A tryptophan on one of the target's loops stands out in a site otherwise rich in leucine, valine and proline. The target is a GNAT-like C-terminal domain-containing protein from Kribbella, possibly just one domain of it, and the binder is a nanobody. All structures and binding effects here are computed rather than measured, so they may be mistaken.

Target: MLSTHRQVTGRAGAGLFPLWGPPLRFRSADVQIGRHSFTRAQLALGDGPAGYGLMIHVPPIGPLDATASEESISAAERYFAQWYPEEPVTVFSCTSWLLDPQLAEYLHPESNILRFQRRFTLLPELPPDDPHEGDREMMRLGLQVTPPERSLEAEDLARVPQHTTLQRAFVAHLRSGRHWAKRTGVRLPAAP

Starting nanobody: QVQLQESGGGLVQPGGSLRLSCAASGSISSLLFLGWYRQAPGKQRELVAAIILGSNIKYADSVKGRFTISRDNAKNTVYLQMNSLKPEDTAVYYCTAQLFGENDLYWGQGTQVTVSS

The two are predicted to dock like this:
């Protein structure tokens, strides 16, 4: 039973866990568990034993409710411990516009997004090769507006609706000459 | 609290080599990040090289192939071997560390590297 399940769900080898680079190549599908989906990852530990982690994704299926988010992560710990016991999870990571600390300039401190951010330790930012990468990700995923493949211009900003705090923040930040960033955060699993 | 002790800076000719060392001590059981930044005159600090989660290595593009970061886990010491040094590498080099749960970096006092003919 367990070996058959593993063969179906665990055939993809997890590559290196890329904290600051292109995503790891995965051969397994994302696993949706409550509010989040999760992808298995393997850390490169240098001269130590291999470690394992989970990448947290934030699909656009509803509010990022703080309780729902934490319940999802806790359930994922139990799920992967049950179905992949040889891969003990040592770290969670999330790479997203949601982790950009600049959002605190615009959002209420107790907003769902900022509460989500505070659950992670934020890795130092590396300058992106394309300064618009974070802008396009936030536009596509946060605002659900398809961005142009070129630099954003005033006419692109003028077309963003201004009904929500997030929409207003997006436009105001870019008009100030700054950019949004895709950031990476890590957190430890709960103690056993 | 993390303490960082740097050594190994100095004056060197273009094409030469230096090796920097940084020993981390104190409350380091949750160390996430250990590495090097540098700051040249008139420029902002920039990442040079780091080891993250004990094994993930990152280099700035400007130093790839010339600099090598390594570590001695027993001593919690990170090394930066700098080869083929160029005048553009002249800067103060800072050892840096980050703990889980803290977004800010700990910084050493810095060590001067000067590449001049």
């Amino acid at each position: 039973m367990l070996s058959t399940h593993r063969q179906v769900t665990g055939r993809a080898g997890a590559g290196l866990f890329p904290l600051w680079g292109p995503p790891l190549r995965f051969r397994s599908a994302d696993v949706q568990i409550g509010r989040h989906s999760f992808t298995r990852a393997q850390l490169a530990l240098g001269d130590g034993p291999a470690g394992y982690g989970l990448m947290i994704h934030v699909p656009p299926i509803g509010p990022l409710d703080a309780t729902a988010s934490e319940e999802s992560i806790s359930a994922a710990e139990r799920y992967f411990a049950q179905w992949y016991p040889e891969e003990p999870v040592t770290v969670f990571s999330c790479t997203s516009w949601l982790l950009d600390p600049q959002l605190a300039e615009y959002l209420h401190p107790e907003s769902n997004i900022l509460r989500f951010q505070r659950r992670f330790t934020l890795l130092p930012e590396l300058p992106p090769d394309d300064p618009h990468e974070g802008d396009r990700e936030m536009m596509r995923l946060g605002l659900q507006v398809t961005p142009p493949e070129r630099s954003l211009e005033a006419e692109d900003l003028a077309r963003v609706p201004q009904h929500t705090t997030l929409q207003r923040a997006f436009v105001a930040h870019l008009r100030s000459g700054r950019h949004w960033a895709k950031r990476t955060g890590v957190r430890l699993p709960a103690a056993p | 609290q993390v303490q960082l002790q740097e050594s190994g800076g100095g004056l060197v000719q273009p094409g030469g080599s230096l090796r920097l060392s940084c020993a981390a001590s104190g409350s380091i059981s949750s160390l996430l990040f250990l590495g090097w930044y540098r700051q040249a005159p008139g420029k902002q600090r920039e990442l040079v090289a780091a080891i993250i989660l004990g094994s993930n290595i990152k280099y700035a593009d400007s130093v790839k192939g010339r600099f090598t970061i390594s570590r001695d886990n027993a001593k919690n010491t990170v090394y930066l071997q700098m080869n083929s040094l160029k005048p553009e590498d002249t800067a103060v080099y800072y050892c840096t560390a980050q703990l889980f749960g803290e977004n800010d970096l700990y910084w050493g006092q810095g060590t001067q590297v000067t590449v001049s003919s």

Numbering is sequential along each chain, with no antibody scheme. Every mutation is in the nanobody and is made on the baseline, the best design so far.

## Round 1

Problem: L53 in CDR2 rests on target V91, and F100 in CDR3 on target V186 and L188. What do L53K and F100Y do?

Solution: The pair is predicted to destabilize the complex greatly, leaving no reliable pose. Lysine may suit this nonpolar patch poorly, but neither mutation is isolated.

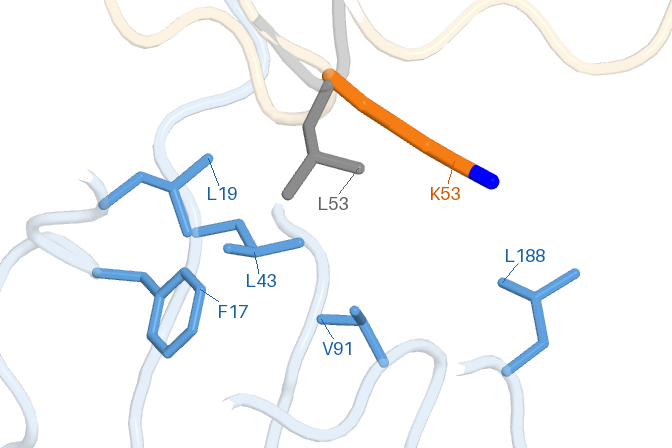
L53K overlaid on the earlier pose near target L43 and V91, with the old side chain gray, the new one orange and target residues blue. In every panel, a dashed line is a polar contact in that particular model; the text follows the consensus of the predictions, so the two can differ.

## Round 2

Problem: In CDR2, I52 contacts target W20, L53 contacts V91, and N56 grazes L43 and A44. How do I52D, L53F and N56W fare?

Solution: Predicted binding is reduced. D52 lies against target L19, F53 keeps V91, and W56 covers L16, L43 and A44, hydrogen-bonding to the L43 backbone. Nanobody A50 reaches target W20. Placing a charge against leucine may outweigh these gains.

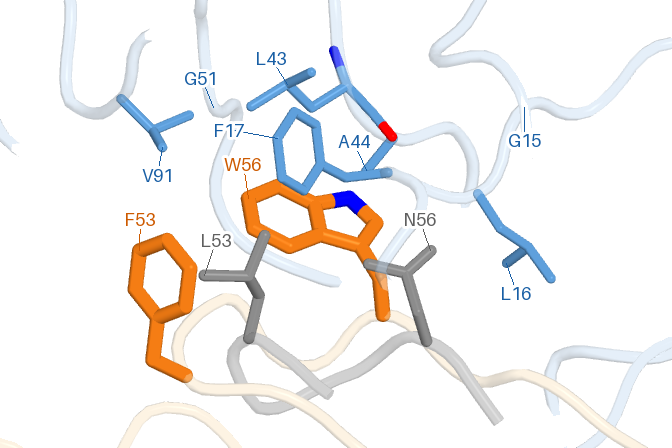
N56W and L53F near target L16, L43, A44 and V91.

## Round 3

Problem: L53 touches target V91, while N103 in CDR3 lies against target L122 and hydrogen-bonds to its backbone. What follows from L53Y with N103Y?

Solution: Predicted binding is far weaker, and no credible pose emerges. Either ring may be too bulky, and N103's hydrogen bond is probably lost.

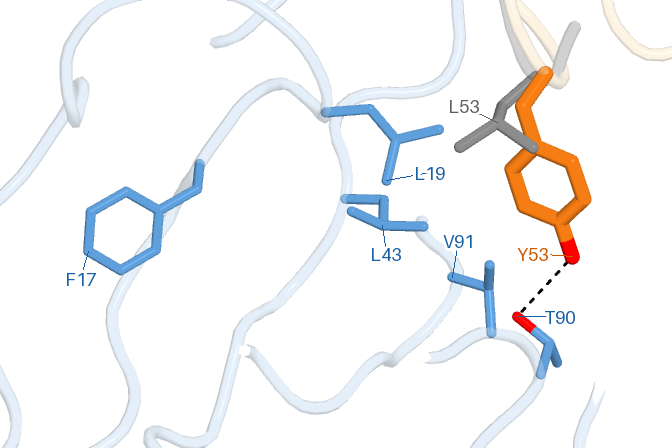
L53Y near target L19, L43 and V91.

## Round 4

Problem: N56 only brushes target L43 and A44. What does N56G change?

Solution: Predicted binding is essentially unchanged, so the baseline stays. Glycine makes no lasting contact, suggesting the asparagine contributes little.

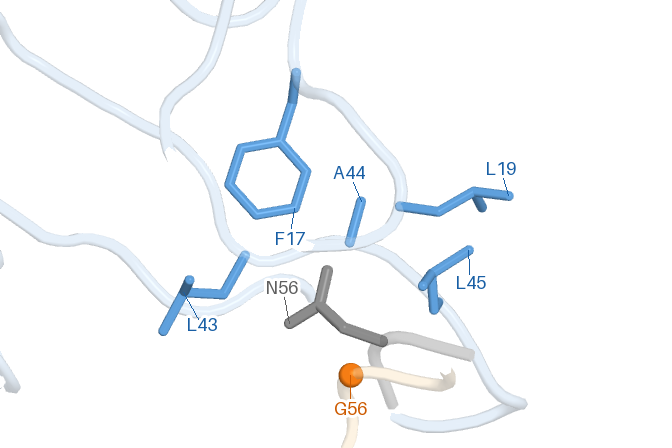
N56G near target L43, A44 and L45.

## Round 5

Problem: L32 in CDR1 meets target T121, L123 and V186, N56 skims L43 and A44, and Q98 in CDR3 hydrogen-bonds to the target's L122 backbone. What about L32Y, N56Y and Q98Y?

Solution: The trio is predicted to diminish binding sharply, and the placement becomes uncertain. Crowding at 32 or a lost hydrogen bond at 98 could be responsible.

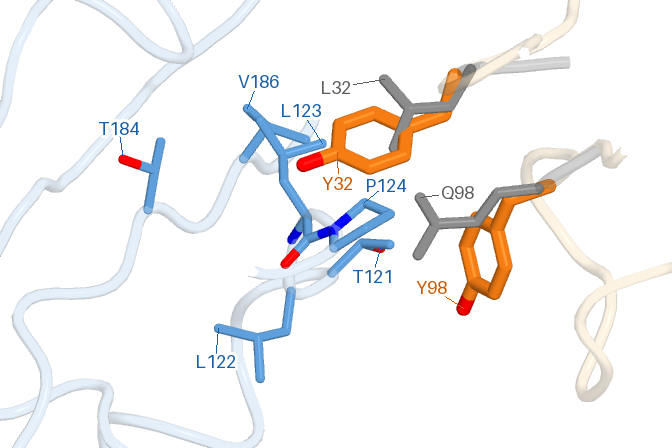
L32Y and Q98Y overlaid on the earlier pose near target T121, L122, L123 and V186.

## Round 6

Problem: F100 sits on target V186 and L188. What is the effect of F100R?

Solution: This mutation alone is predicted to destabilize the complex severely, with no dependable pose. A flexible, charged side chain probably cannot replace a ring on these hydrophobic residues.

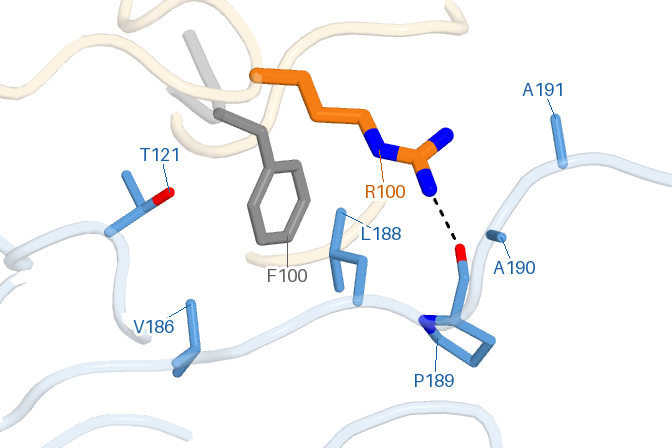
F100R near target T121, V186 and L188.

## Round 7

Problem: N103 touches target L122 and hydrogen-bonds to its backbone. How does N103H compare?

Solution: The variant is predicted to bind more weakly. Histidine only grazes target F120, T121 and L122, and the hydrogen bond disappears. Asparagine's amide seems to have the reach and geometry this backbone needs.

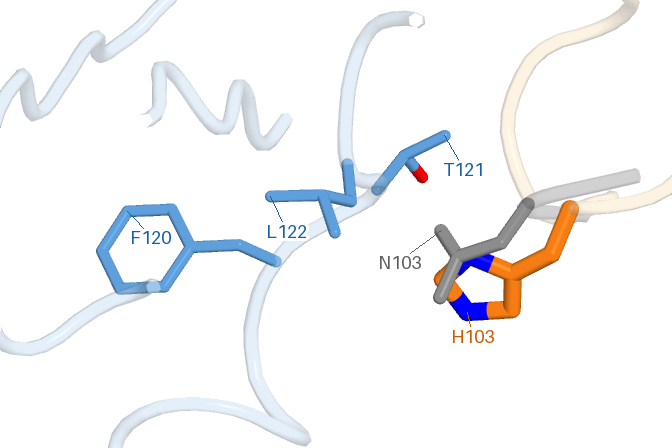
N103H beside target F120, T121 and L122.

## Round 8

Problem: G54 in CDR2 has no consistent target contact. What happens with G54P?

Solution: Predicted binding is weaker. The pose moves, bringing P54 and N56 onto target L43 but taking L53 off V91. Proline's constrained backbone may bend the loop unfavorably.

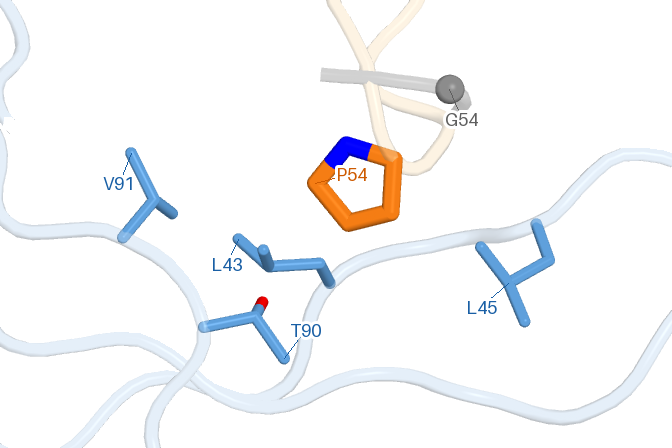
G54P near target L43 and V91, with the old binder overlaid on the new pose.

## Round 9

Problem: G54 lacks a lasting contact, N56 brushes target L43 and A44, and L99 in CDR3 grazes T121. What do G54V, N56G and L99F do together?

Solution: They are predicted to stabilize the complex, and all three enter the baseline. In a shifted pose, V54 nestles against target L43, V91, S93 and V186. Nanobody I51 and L53 gain target L45, and I52 gains L126. G56 and F99 make only marginal contact, so valine filling a hydrophobic spot is the likeliest explanation, though it is not tested alone.

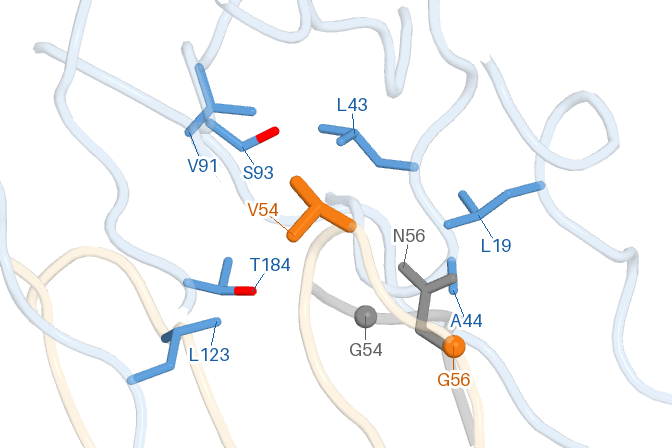
G54V and N56G near target L43, V91 and S93, with the old binder overlaid on the new pose.

## Round 10

Problem: F33 in CDR1 contacts target P124, I52 contacts L126, and N103 hydrogen-bonds to the L122 backbone. What comes of F33V, I52V and N103D?

Solution: Predicted binding is greatly reduced. V33 keeps target P124 and V52 moves to L123, but D103 loses the hydrogen bond, plausibly because aspartate cannot donate one. As the pose shifts, nanobody Q98 and L105 also lose packing. The cost may be shared.

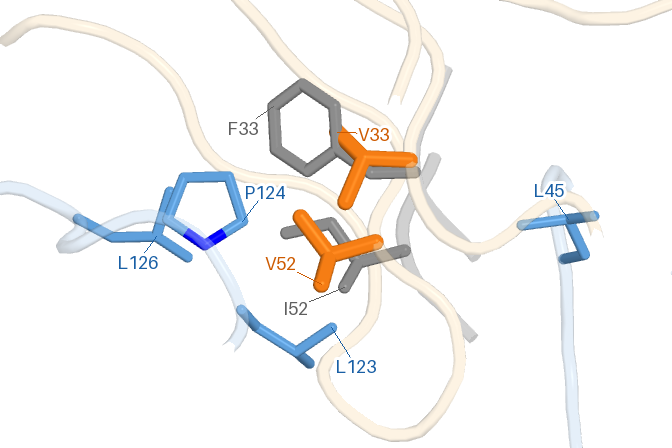
I52V and F33V near target L123, P124 and L126.

## Round 11

Problem: V54 touches target L43, V91, S93 and V186, and F100 covers T121, V186, R187 and L188. How do V54L and F100L fare?

Solution: The design is predicted to bind much more weakly. In an altered pose, L54 loses target V91 and V186, L100 loses T121, and Q98 slips off L123. All four side chains are hydrophobic, so shape probably matters.

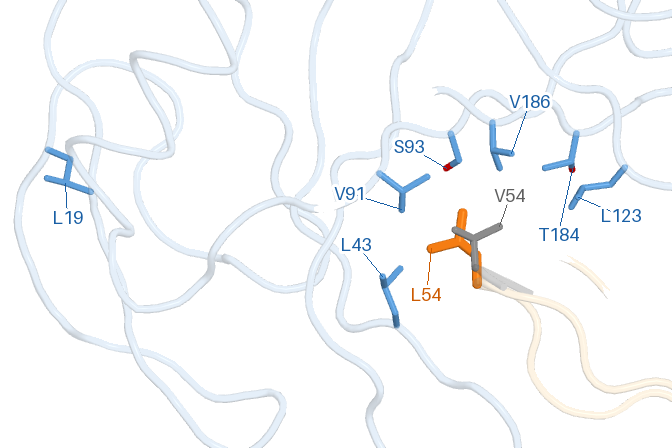
V54L near target L43, V91, S93 and V186.

## Round 12

Problem: V54 sits among target L43, V91, S93 and V186, while G56 skims L16 and A44. What about V54F with G56Y?

Solution: A large drop in binding is predicted. Y56 touches target L43 and hydrogen-bonds to its backbone, but F54 finds no stable contact, and nanobody I51 and L53 lose packing as the pose moves. Phenylalanine is probably too large for valine's niche.

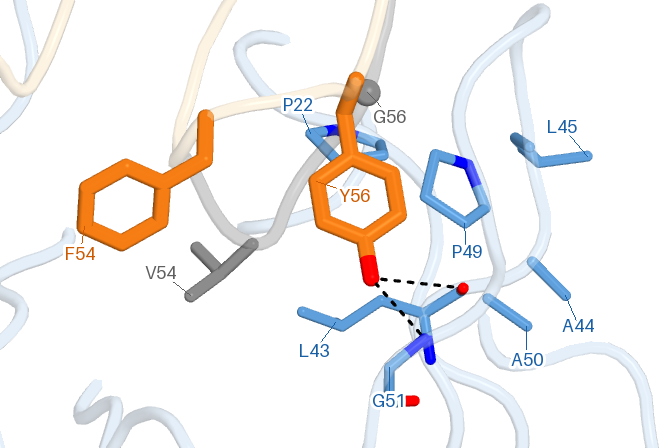
G56Y and V54F near target L43, A44 and L45, with the old binder overlaid on the new pose.

## Round 13

Problem: E102 in CDR3 makes only slight contact with target T121. What does E102T do?

Solution: It is predicted to boost binding and joins the baseline. Threonine's contact with target T121 is just as slight, so the contacts do not explain the gain.

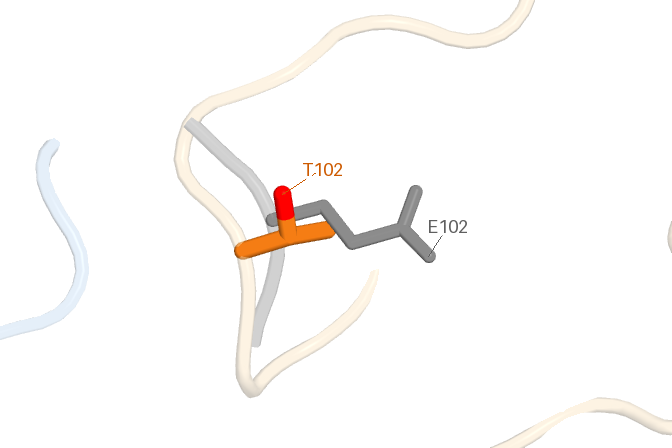
E102T, with no target residue close enough to be drawn.

## Round 14

Problem: I51 in CDR2 leans on target L45. How does I51F compare?

Solution: Predicted binding is about the same, and I51 stays. F51 reaches target A14 instead, while Q98 loses its packing on L123. One nonpolar contact apparently substitutes for another.

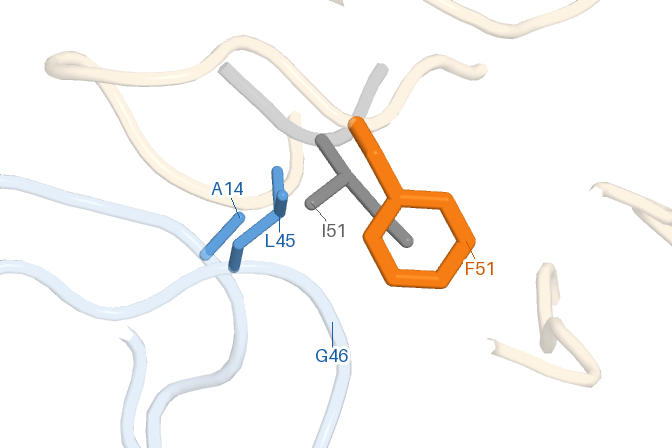
I51F near target A14, L45 and G46.

## Round 15

Problem: L53 contacts target L43, L45 and V91, and F100 spans T121, V186, R187 and L188. What follows from L53T and F100K?

Solution: Predicted binding is far weaker, without a trustworthy pose. Lysine at 100 recalls the arginine of round 6, though the small, polar T53 may also cost hydrophobic contact.

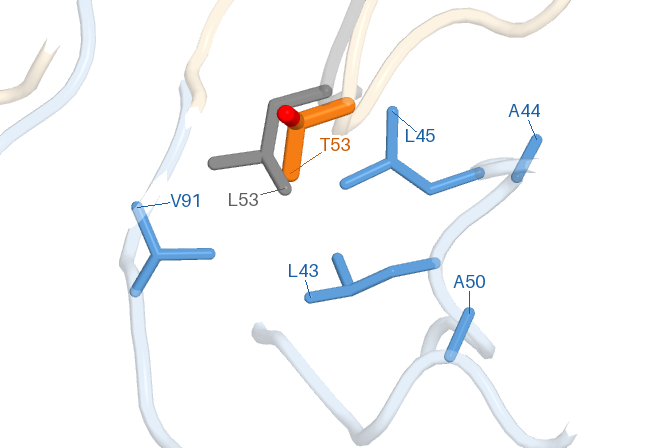
L53T near target L43, L45 and V91.

## Round 16

Problem: L32 meets target T121, L123 and V186, and F100 lies across T121, V186, R187 and L188. What do L32V and F100Y do?

Solution: Predicted binding is improved, and both are carried forward. Y100 keeps the ring's contacts and adds a hydrogen bond to the target's L188 backbone, while V32 touches only L123. The pose shifts, with L53 gaining target V186 and both Q98 and L105 losing packing. The new bond plausibly helps, although V32 may contribute. Round 1's loss may therefore reflect L53K or the different baseline.

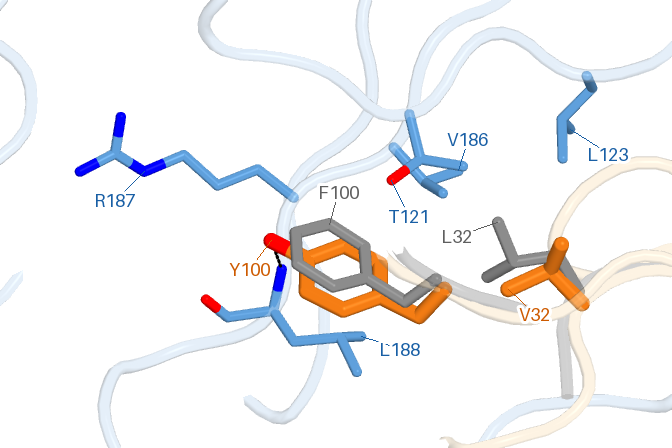
F100Y and L32V near target L123, V186 and L188, with the old binder overlaid on the new pose.

## Round 17

Problem: I52 rests on target L123 and L126, L53 on L19 and V186, and G56 grazes G21, P22 and P23. How do I52L, L53V and G56D fare?

Solution: They are predicted to diminish binding. The pose changes: L52 adds target T184, V32 reaches V186, and nanobody K64 forms a salt bridge with target D129. However, V53 makes only glancing contacts and D56 none that last. Shortening residue 53 may be the main cost.

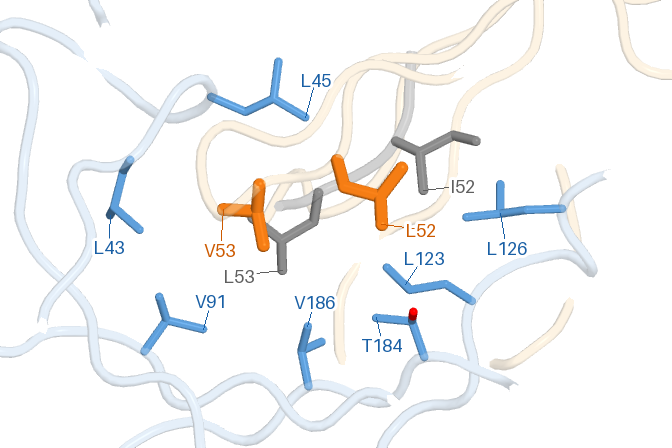
L53V and I52L near target V91, L123, L126 and V186.

## What the target wants

The best design is that of round 16, carrying L32V, G54V, N56G, L99F, F100Y and E102T. It has a confidently modelled interface and is predicted to bind far more tightly than the start.

Final nanobody: QVQLQESGGGLVQPGGSLRLSCAASGSISSLVFLGWYRQAPGKQRELVAAIILVSGIKYADSVKGRFTISRDNAKNTVYLQMNSLKPEDTAVYYCTAQFYGTNDLYWGQGTQVTVSS

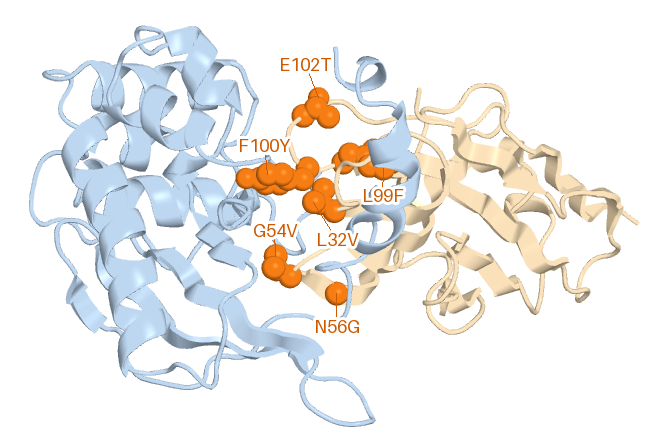
The final complex, with the target pale blue, the binder pale orange and side chains that differ from the start as orange spheres.

The predictions favor well-fitted hydrophobic side chains alongside hydrogen bonds to the target's backbone. In CDR3, that means an aromatic ring at 100 over target V186 and L188, with tyrosine adding a hydrogen bond. Q98 and N103 offer amides to the target's L122 backbone, and G101 bonds to T121. Threonine is preferred to glutamate at 102, for unclear reasons.

In CDR2, they favor a compact valine at 54, which finally sits against target L24, V91, S93 and V186 and pairs with the L24 backbone. Leucine at 53 and isoleucine at 52 survive every challenge, though neither is mutated alone. In CDR1, V32 and F33 cover target L123 and P124, while nanobody L34 and R71 engage target W20.

The predictions argue against positive charge at 100, replacing the amide at 103, and proline or larger side chains at 54. Extra contacts from bulky residues at 56 do not rescue the designs that carry them.